The target is a GatB/YqeY domain-containing protein from a Planctomycetota bacterium, possibly one domain of a longer chain: MALKEKWDADLKQAMLAKNEVVRDTLRLLLSEIKKANLQDGKEITPELEMEVLQRAVKQRQQSIAEFEKAARADLVAKERRELDVLLGYMPKQMNEDEVRLAVKSLMAELGVSTKKDLGTVMKALMARHKGQVDGKLANKVLAELLA

The starting design is an 83-residue minibinder: GIEEIDRLLEKIGEISLEAQFNLKQMFYRRVGSGKFDPEEIVREIEDIAKDVRPEDFSEEDYEELMAKISEFKRLVLEYVRSQ

Co-folded model of the target and the binder:
Amino acid sequence: MALKEKWDADLKQAMLAKNEVVRDTLRLLLSEIKKANLQDGKEITPELEMEVLQRAVKQRQQSIAEFEKAARADLVAKERRELDVLLGYMPKQMNEDEVRLAVKSLMAELGVSTKKDLGTVMKALMARHKGQVDGKLANKVLAELLA
Amino acid sequence: GIEEIDRLLEKIGEISLEAQFNLKQMFYRRVGSGKFDPEEIVREIEDIAKDVRPEDFSEEDYEELMAKISEFKRLVLEYVRSQ
């Protein structure tokens, strides 16, 4: 099932259950998809859906950090509940060992071993494991493994 | 103060979750950093208001939302002056 289809179905259930946190979180996600489609002319694809979801996660993480600096624990708690909803849609995240194995496998498949190939391996890694790989972690691993 | 700003953000969210989210992010990023530039704050609030699409709301809700965003701007600038 496509992510947008899941979000539409879960929004309906959240409205019936009067679950305001899930309802509001999903309304904002669907609003971003709608803007990308109608205003920017982008096709709704699994890639766009994951991009929107990842951006929403990052925005909540940034807000939590800012609310902590502002000493607003009440706002942190509210934002964390929304973050938890979003994280429930994310695919399982790869740890460093898993990323390392995937990068080594891609290097062997592509026949590459040098830093000039970093962009190529990075693109392949992200395409094969959409949404499962943290960009900073991937860069760290690639820098370590490519000569 | 902060209590008034929080209450107004709640009321804004009753009309537009997107406007509430963007205004709250903008304001609390500055509270957390302690860096307040009034000209930058005004510009960001006005940009958020410009991104509000009138066709997404009834005439009444749109006018109410714009009034609340204007009030938010006034309260934030008052808060900044007190810092």
């Amino acid at each position: 099932m496509a992510l947008k289809e899941k979000w539409d179905a879960d929004l309906k259930q959240a409205m019936l259950a009067k679950n305001e946190v899930v309802r509001d979180t999903l309304r904002l996600l669907l609003s971003e998809i709608k803007k990308a489609n109608l205003q920017d002319g982008k096709e709704i694809t699994p890639e766009l859906e994951m991009e929107v979801l990842q951006r929403a996660v990052k925005q909540r993480q940034q807000s939590i950090a800012e609310f902590e600096k502002a000493a607003r624990a009440d706002l942190v708690a509210k934002e964390r509940r929304e973050l938890d909803v979003l994280l429930g849609y994310m695919p399982k995240q790869m740890n460093e060992d898993e990323v390392r194995l995937a990068v080594k496998s891609l290097m062997a498949e592509l026949g590459v071993s040098t830093k000039k190939d970093l962009g190529t391996v990075m693109k392949a890694l992200m395409a094969r494991h959409k949404g499962q790989v943290d960009g900073k972690l991937a860069n760290k691993v690639l820098a370590e493994l490519l000569a | 103060g902060i209590e008034e700003i929080d209450r107004l953000l709640e009321k804004i969210g009753e009309i537009s979750l997107e406007a509430q989210f963007n205004l709250k992010q903008m304001f609390y990023r500055r509270v957390g950093s302690g860096k307040f530039d009034p000209e930058e704050i005004v510009r960001e609030i006005e940009d958020i208001a410009k991104d509000v699409r009138p066709e997404d709301f009834s005439e009444e809700d749109y006018e109410e939302l714009m009034a609340k965003i204007s009030e938010f701007k006034r309260l934030v600038l008052e808060y900044v002056r007190s810092q």

The site is mostly helical, and the binder meets it chiefly with its second helix. One stretch of the target offers Asp24, Arg27, Leu28 and Lys35. Another runs from Gln59 past Ser63, Phe67 and Ala70 to the loop residue Arg72 and on to Leu75. Every structure and outcome here is a computed prediction, and none comes from an experiment. Each mutant is built on the current lead, the best design so far, and compared with it. All edits are to the binder.

## Mutant 1: positions 6 and 17

Aspartate 6, in the first helix, forms a salt bridge with target Arg72. Leucine 17, in the second, rests against target Asp24, Arg27 and Leu28. Does changing aspartate 6 to glutamate and leucine 17 to asparagine make the association less stable?

Yes, it is predicted to be far less stable, so the starting design remains the lead. No reliable pose emerges. Asparagine is a polar substitute for a greasy contact, and glutamate may shift the salt bridge, so either could be responsible.

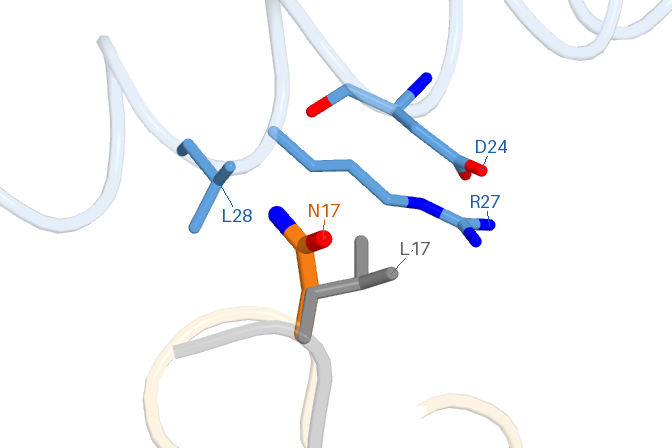
Leucine 17 to asparagine, overlaid on the earlier pose near Asp24, Arg27 and Leu28, with the old side chain gray, the new one orange and target residues blue. Each close-up shows one of several predicted models, with close polar atoms joined by dashes; the discussion ignores those that don't recur across predictions.

## Mutant 2: positions 24 and 25

In the second helix, lysine 24 lies against target Phe67, and glutamine 25 hydrogen-bonds to target Ser63. Can a mutant taking lysine 24 to glutamine and glutamine 25 to arginine out-bind the current lead?

Yes, it is predicted to, and both edits carry forward. Gln24 keeps the Phe67 contact. Arg25 keeps the hydrogen bond, leans on Phe67 and forms salt bridges with target Glu79 and Glu82, while binder Tyr28 picks up target Ala70. The new charge pairs plausibly outweigh the nearness of positive target Arg60, though neither edit is tested alone.

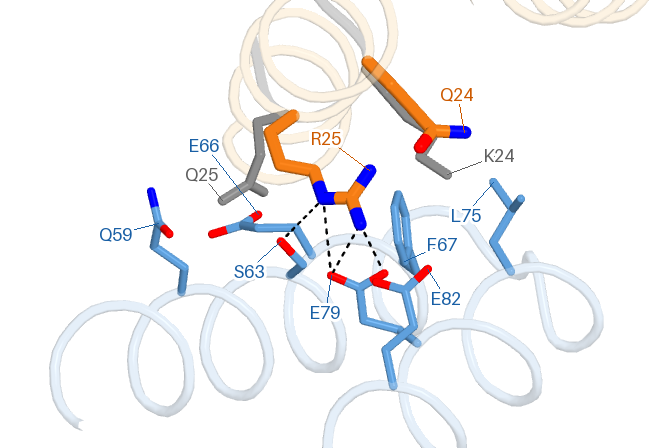
Glutamine 25 to arginine and lysine 24 to glutamine, with target Ser63, Phe67, Glu79 and Glu82.

## Mutant 3: positions 25 and 31

Arginine 25 now holds those salt bridges, and valine 31, further along the helix, touches target Ala70. Would one expect weaker binding from arginine 25 to lysine with valine 31 to methionine?

Yes, much weaker binding is expected, and both edits are dropped. The mutant cannot be placed with confidence. Lysine keeps the charge but lacks arginine's broad hydrogen-bonding tip, and methionine may be too long for valine's spot.

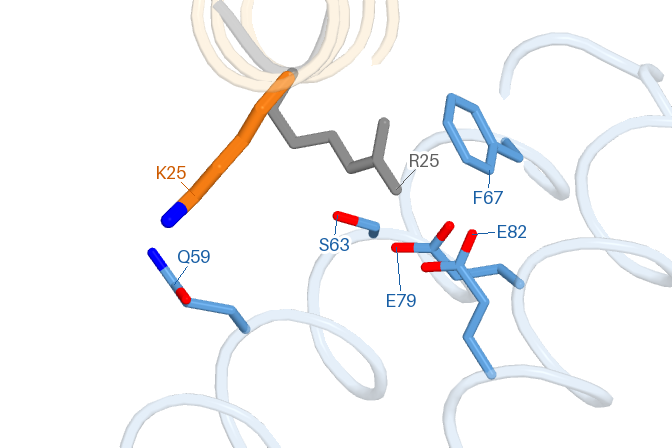
Arginine 25 to lysine, overlaid on the earlier pose near target Ser63, Phe67, Glu79 and Glu82.

## Mutant 4: positions 17 and 59

Leucine 17 touches target Asp24 and Leu28 in the current lead, while glutamate 59, in the fourth helix, has no steady partner on the target. Is leucine 17 to proline with glutamate 59 to aspartate a good or bad idea for binding?

A bad one: predicted binding drops sharply, and the lead stands. Pro17 touches only Asp24, binder Glu18 now meets Leu28, and binder Asp59 stays out of contact. Proline is the likelier cause, since it gives up a hydrophobic contact and tends to disrupt helices.

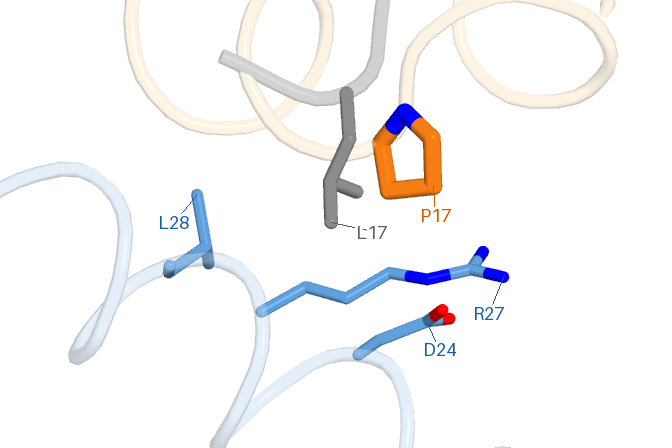
Leucine 17 to proline, with target Asp24, Arg27 and Leu28.

## Mutant 5: positions 18 and 31

Glutamate 18, in the second helix, hydrogen-bonds to target Ser31 and pairs with target Lys35, despite sitting near target Glu32. Valine 31 rests on target Ala70. Suppose you need a binder at least as good as the current lead: does glutamate 18 to arginine with valine 31 to arginine clear that bar?

No, it is predicted to fall far short and is set aside, with no trustworthy pose. Reversing the charge at 18 would turn attraction to Lys35 into repulsion, and a large charged residue at 31 may suit Ala70 poorly.

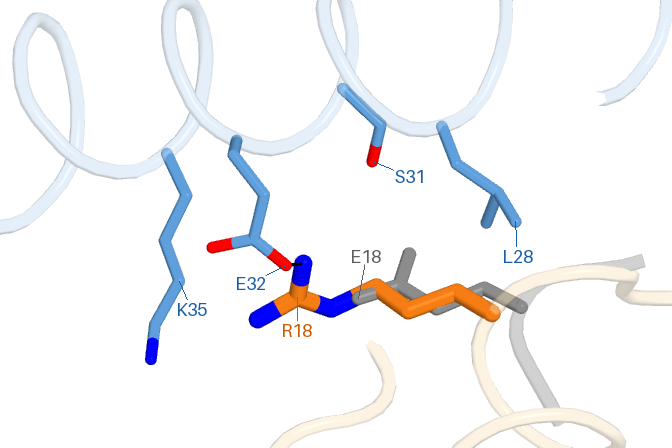
Glutamate 18 to arginine, with target Leu28, Ser31, Glu32 and Lys35.

## Mutant 6: positions 25 and 53

Arginine 25 reaches target Glu79 and Glu82, while arginine 53, in a binder loop, sits near the like-charged target Lys34. Does changing arginine 25 to tyrosine and arginine 53 to tyrosine strengthen or weaken the complex?

It greatly weakens the modelled complex, so neither edit is kept. The pose is too uncertain to read contacts from. Tyrosine cannot form salt bridges, which makes position 25 the more natural suspect.

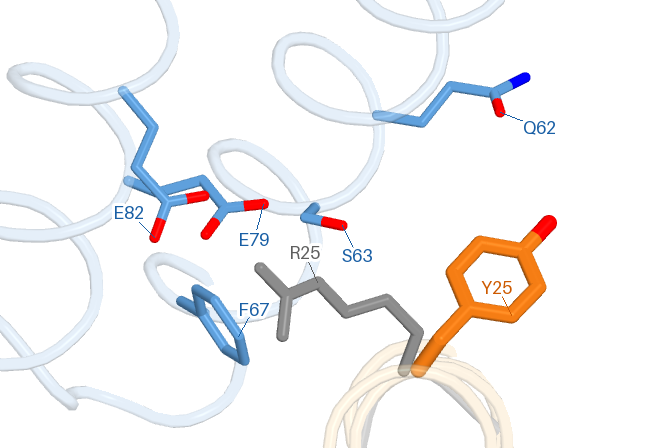
Arginine 25 to tyrosine, overlaid on the earlier pose near target Ser63, Phe67, Glu79 and Glu82.

## Mutant 7: positions 57 and 68

Neither phenylalanine 57, in a loop, nor lysine 68, in the fourth helix, makes lasting contact with the target. Does phenylalanine 57 to histidine with lysine 68 to leucine destabilize the association?

No, the association is predicted to become more stable, and this mutant becomes the current lead. The new residues also stay clear of the target, so contacts do not explain the gain. An effect on the binder's own fold is possible.

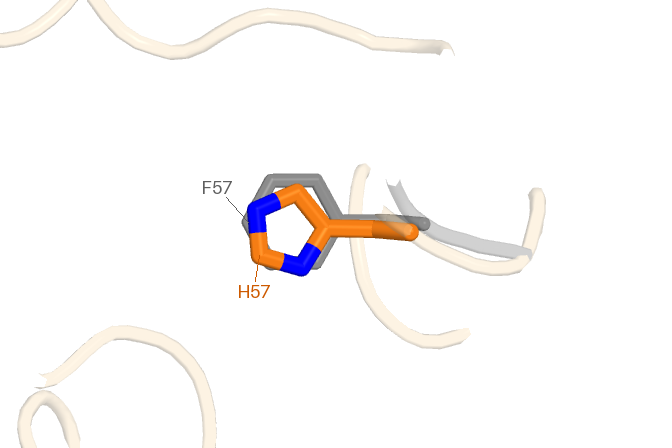
Phenylalanine 57 to histidine, with no target residue close enough to draw.

## Mutant 8: positions 3 and 20

Glutamate 3, in the first helix, and glutamine 20, in the second, both lack steady target contacts. Can glutamate 3 to alanine with glutamine 20 to glycine bind better than the current lead?

No, the prediction is roughly a tie, and the lead is unchanged. Neither replacement engages the target. Glycine often loosens a helix, but this pair appears to be tolerated.

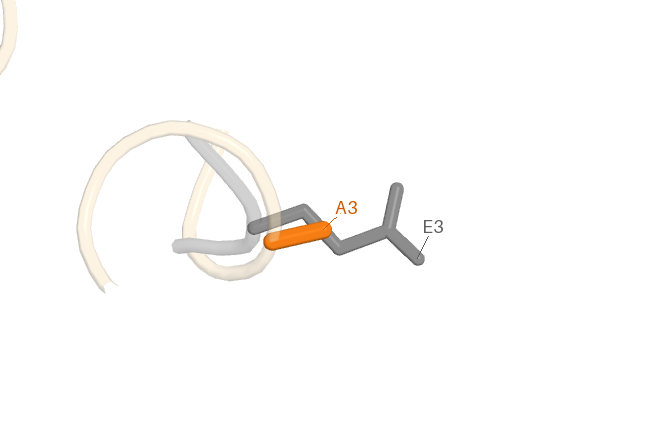
Glutamate 3 to alanine, with no target residue near enough to show.

## Mutant 9: positions 18 and 56

Glutamate 18 lies on target Leu28 and bonds with target Ser31 and Lys35. Aspartate 56, in a loop, just grazes target Lys34. Should we anticipate poorer binding from glutamate 18 to lysine with aspartate 56 to asparagine?

Yes, far poorer binding is predicted, and the mutant is discarded. It finds no dependable pose. As with arginine, a positive charge at 18 would face Lys35, and the nearby target Glu32 apparently does not compensate. The loop edit may also contribute.

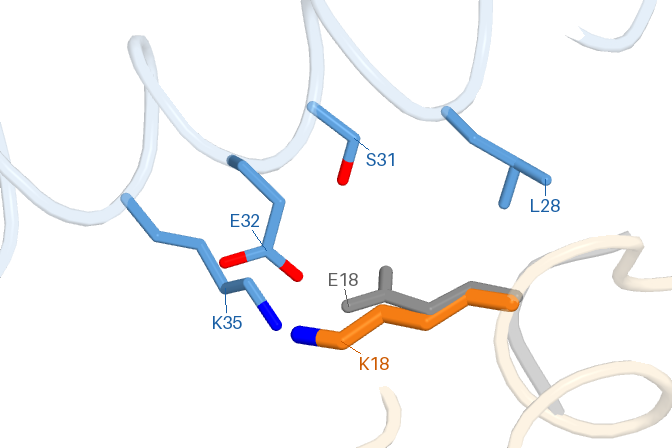
Glutamate 18 to lysine, overlaid on the earlier pose near target Leu28, Ser31, Glu32 and Lys35.

## Mutant 10: positions 6 and 28

Aspartate 6 pairs with target Arg72. Tyrosine 28, in the second helix, hydrogen-bonds to that same arginine and nestles against it and target Phe67, Ala70 and Leu75. Is aspartate 6 to glutamate with tyrosine 28 to histidine good or bad for binding?

Bad: predicted affinity falls steeply, and the lead stays. No convincing pose is found. The smaller, more polar histidine would probably cover this hydrophobic patch less well, but glutamate at 6 has now appeared in both this setback and the first.

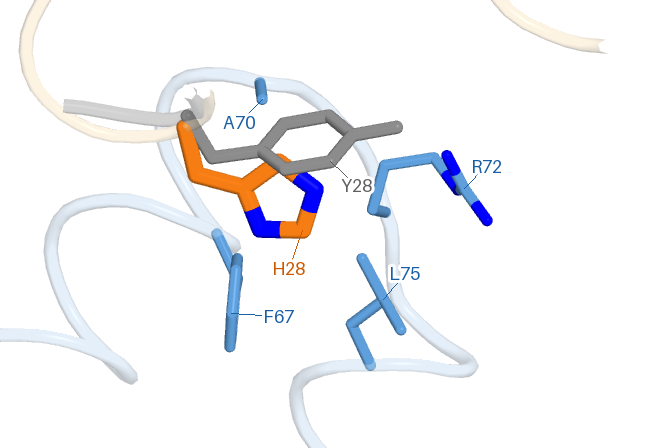
Tyrosine 28 to histidine, overlaid on the earlier pose near target Phe67, Ala70, Arg72 and Leu75.

## Mutant 11: positions 28 and 31

Tyrosine 28 covers the patch around target Phe67, and shares target Ala70 with valine 31. If you need to at least match the current lead, will tyrosine 28 to arginine with valine 31 to alanine do?

No, predicted binding misses by a wide margin, and the edits are left behind. The mutant's placement is uncertain. Arginine would remove the aromatic ring and bring positive charge toward target Arg72, while alanine offers less surface than valine.

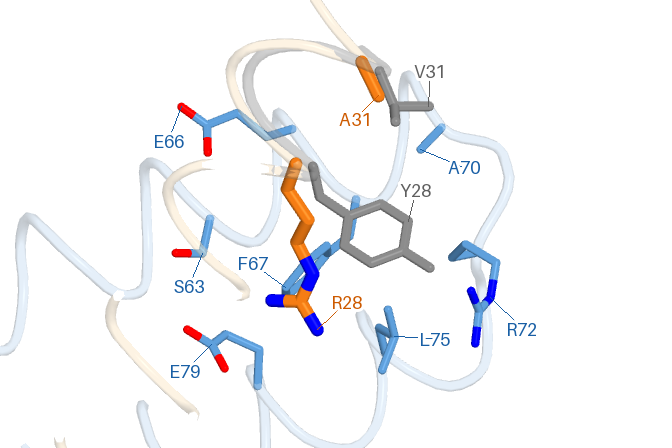
Tyrosine 28 to arginine and valine 31 to alanine, overlaid on the earlier pose near target Phe67, Ala70, Arg72 and Leu75.

## Mutant 12: positions 21 and 31

Phenylalanine 21, in the second helix, presses against target Leu28 and Arg60, and valine 31 against target Ala70. Do phenylalanine 21 to glutamine and valine 31 to isoleucine make the complex stronger or weaker?

Weaker, according to the prediction, so the lead holds. Gln21 keeps Leu28 and hydrogen-bonds to target Glu82 but loses Arg60, and Ile31 only brushes Ala70. A neutral hydrogen bond may not repay the packing lost across the two positions.

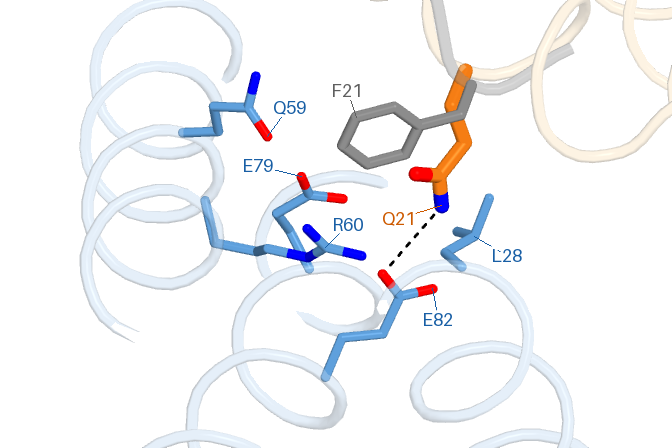
Phenylalanine 21 to glutamine, with target Leu28, Arg60 and Glu82.

## Mutant 13: positions 18 and 31

Glutamate 18 reaches target Leu28, Ser31 and Lys35, while valine 31 meets target Ala70. Is the association less stable with glutamate 18 to aspartate and valine 31 to threonine?

Yes, computed stability declines, and neither edit is adopted. Asp18 retains only the hydrogen bond to Ser31, Thr31 loses steady contact, and binder Tyr28 no longer packs against target Arg72. Aspartate seems too short to reach Lys35, and threonine's hydroxyl may be a poor substitute for valine's methyl.

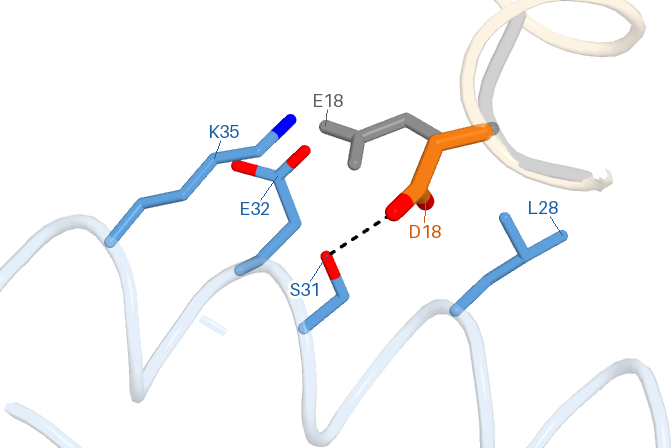
Glutamate 18 to aspartate, with target Leu28, Ser31, Glu32 and Lys35.

## Mutant 14: positions 25, 31 and 53

In the current lead, arginine 25 engages target Ser63 and Glu79, valine 31 touches target Ala70, and arginine 53 lies near target Lys34. Can arginine 25 to lysine, valine 31 to leucine and arginine 53 to lysine together out-bind it?

No, the mutant is predicted to fall well behind and is dropped. These conservative swaps leave no credible pose. Charge alone may be insufficient at 25, although both mutants with lysine there also alter position 31.

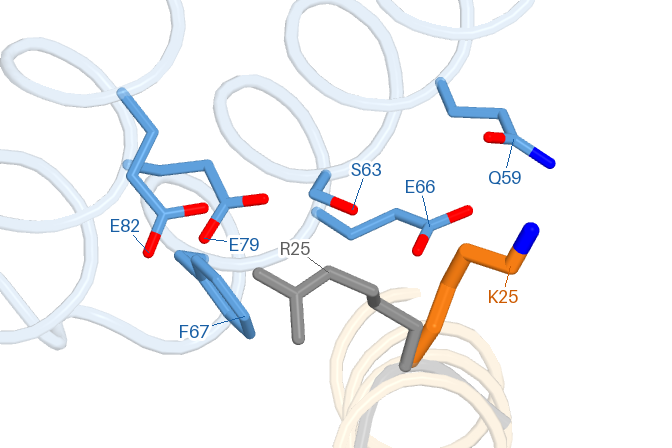
Arginine 25 to lysine, with target Ser63, Phe67, Glu79 and Glu82.

## Mutant 15: positions 21, 63 and 65

Phenylalanine 21 contacts target Leu28 and Arg60. Glutamate 63 and leucine 65, in the fourth helix, have no steady target partners. Would you expect phenylalanine 21 to arginine, glutamate 63 to arginine and leucine 65 to valine to bind less well?

No, better binding is expected, and all three edits enter the lead. Arg21 still lies on Leu28 and adds salt bridges to target Asp24 and Glu82, despite nearby target Arg60 and Lys78. The other new residues remain out of contact. Charge pairing, which glutamine could not offer at 21, is a likely explanation, though the edit is not isolated.

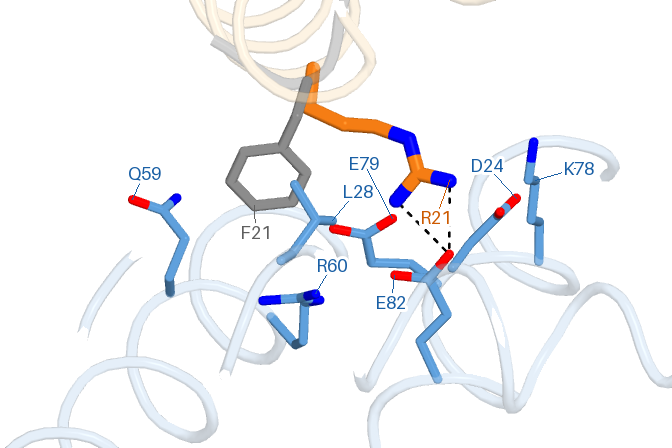
Phenylalanine 21 to arginine, with target Asp24, Leu28, Arg60, Lys78 and Glu82.

## Mutant 16: positions 2, 28 and 31

Isoleucine 2, in the first helix, grazes target Arg72. Tyrosine 28 hydrogen-bonds to it from the hydrophobic patch, and valine 31 sits on target Ala70. Are isoleucine 2 to threonine, tyrosine 28 to phenylalanine and valine 31 to isoleucine a good idea for binding?

No, predicted binding drops, and the lead is retained. Thr2 still grazes Arg72. Phe28 preserves the ring's packing but loses the hydrogen bond, and Ile31 has no steady contact. Either loss could account for the decline.

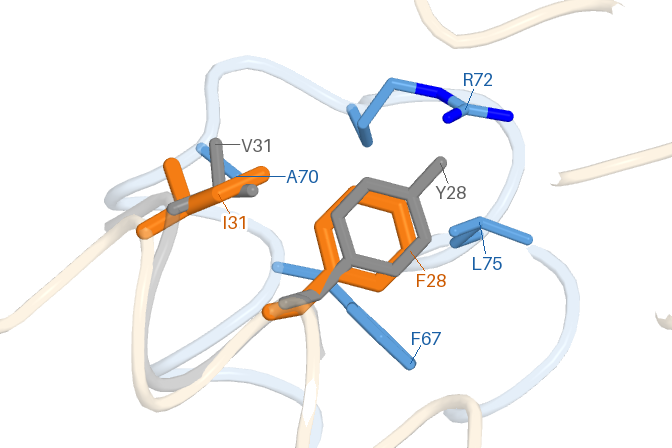
Tyrosine 28 to phenylalanine and valine 31 to isoleucine, with target Phe67, Ala70, Arg72 and Leu75.

## Mutant 17: positions 6 and 53

Aspartate 6 pairs with target Arg72, and arginine 53 now just skims target Gln39. Does aspartate 6 to glutamate with arginine 53 to lysine give a binder at least as good as the current lead?

No, it is predicted to bind far worse and is not kept. Both contacts survive, and binder Asp51 gains a salt bridge with target Lys35, but binder Val31 loses target Ala70. The contacts hardly explain so large a drop. The longer glutamate may nudge the binder out of position, though lysine at 53 could also matter.

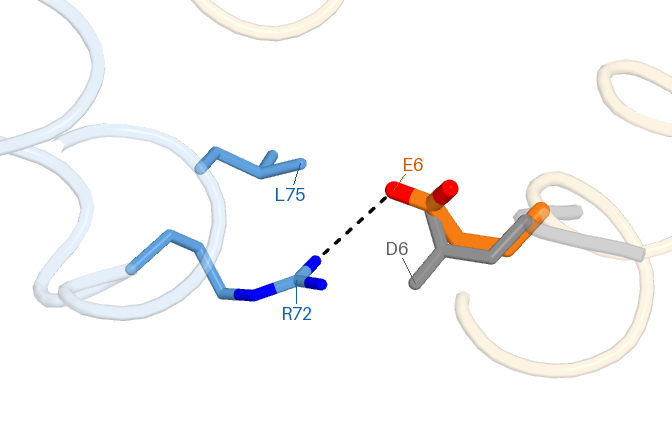
Aspartate 6 to glutamate, with target Arg72 and Leu75.

## Mutant 18: positions 38 and 53

Proline 38, in the third helix, has no steady target contact, and arginine 53 skims target Gln39. Does proline 38 to alanine with arginine 53 to glutamine strengthen or weaken the complex?

It does neither appreciably in the prediction, so the lead stays. Ala38 remains out of contact and Gln53 skims the same residue, suggesting that position 53 does not need a positive charge.

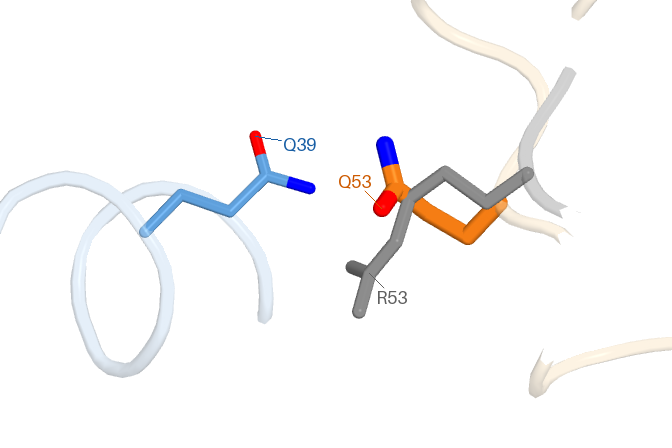
Arginine 53 to glutamine, with target Gln39.

## What the target asks of a binder

The best design overall is mutant 15: GIEEIDRLLEKIGEISLEAQRNLQRMFYRRVGSGKFDPEEIVREIEDIAKDVRPEDHSEEDYREVMALISEFKRLVLEYVRSQ

It carries Arg21, Gln24, Arg25, His57, Arg63, Val65 and Leu68 as its changes. It is predicted to bind far better than the starting design, with a confidently modelled interface.

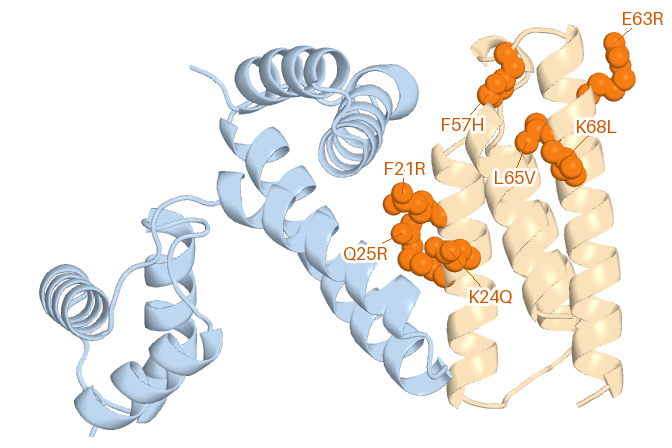
The final complex, with the target pale blue, the binder pale orange and side chains that differ from the start as orange spheres.

The predictions favor an interface carried by the binder's second helix. Arginines at 21 and 25 supply long, positive side chains, the first reaching target Asp24 and Glu82 and the second target Glu79. Position 18 favors glutamate, which is negative and long enough for target Lys35. Leucine at 17 covers target Leu28 and Asp24, Gln24 lies against target Phe67 and Leu75, and Arg29 rests on target Glu66.

Around target Arg72, the predictions favor tyrosine at 28 for both its ring and its hydroxyl, the short aspartate at 6, and a compact valine at 31 against target Ala70. Every mutant that alters one of these three fares worse.

The predictions also disfavor proline or asparagine at 17, a positive or shortened side chain at 18, and lysine or tyrosine at 25. Even conservative swaps deserve caution at this interface, while edits away from it can be neutral or helpful. Because every mutant combines edits, each single-position preference remains an inference.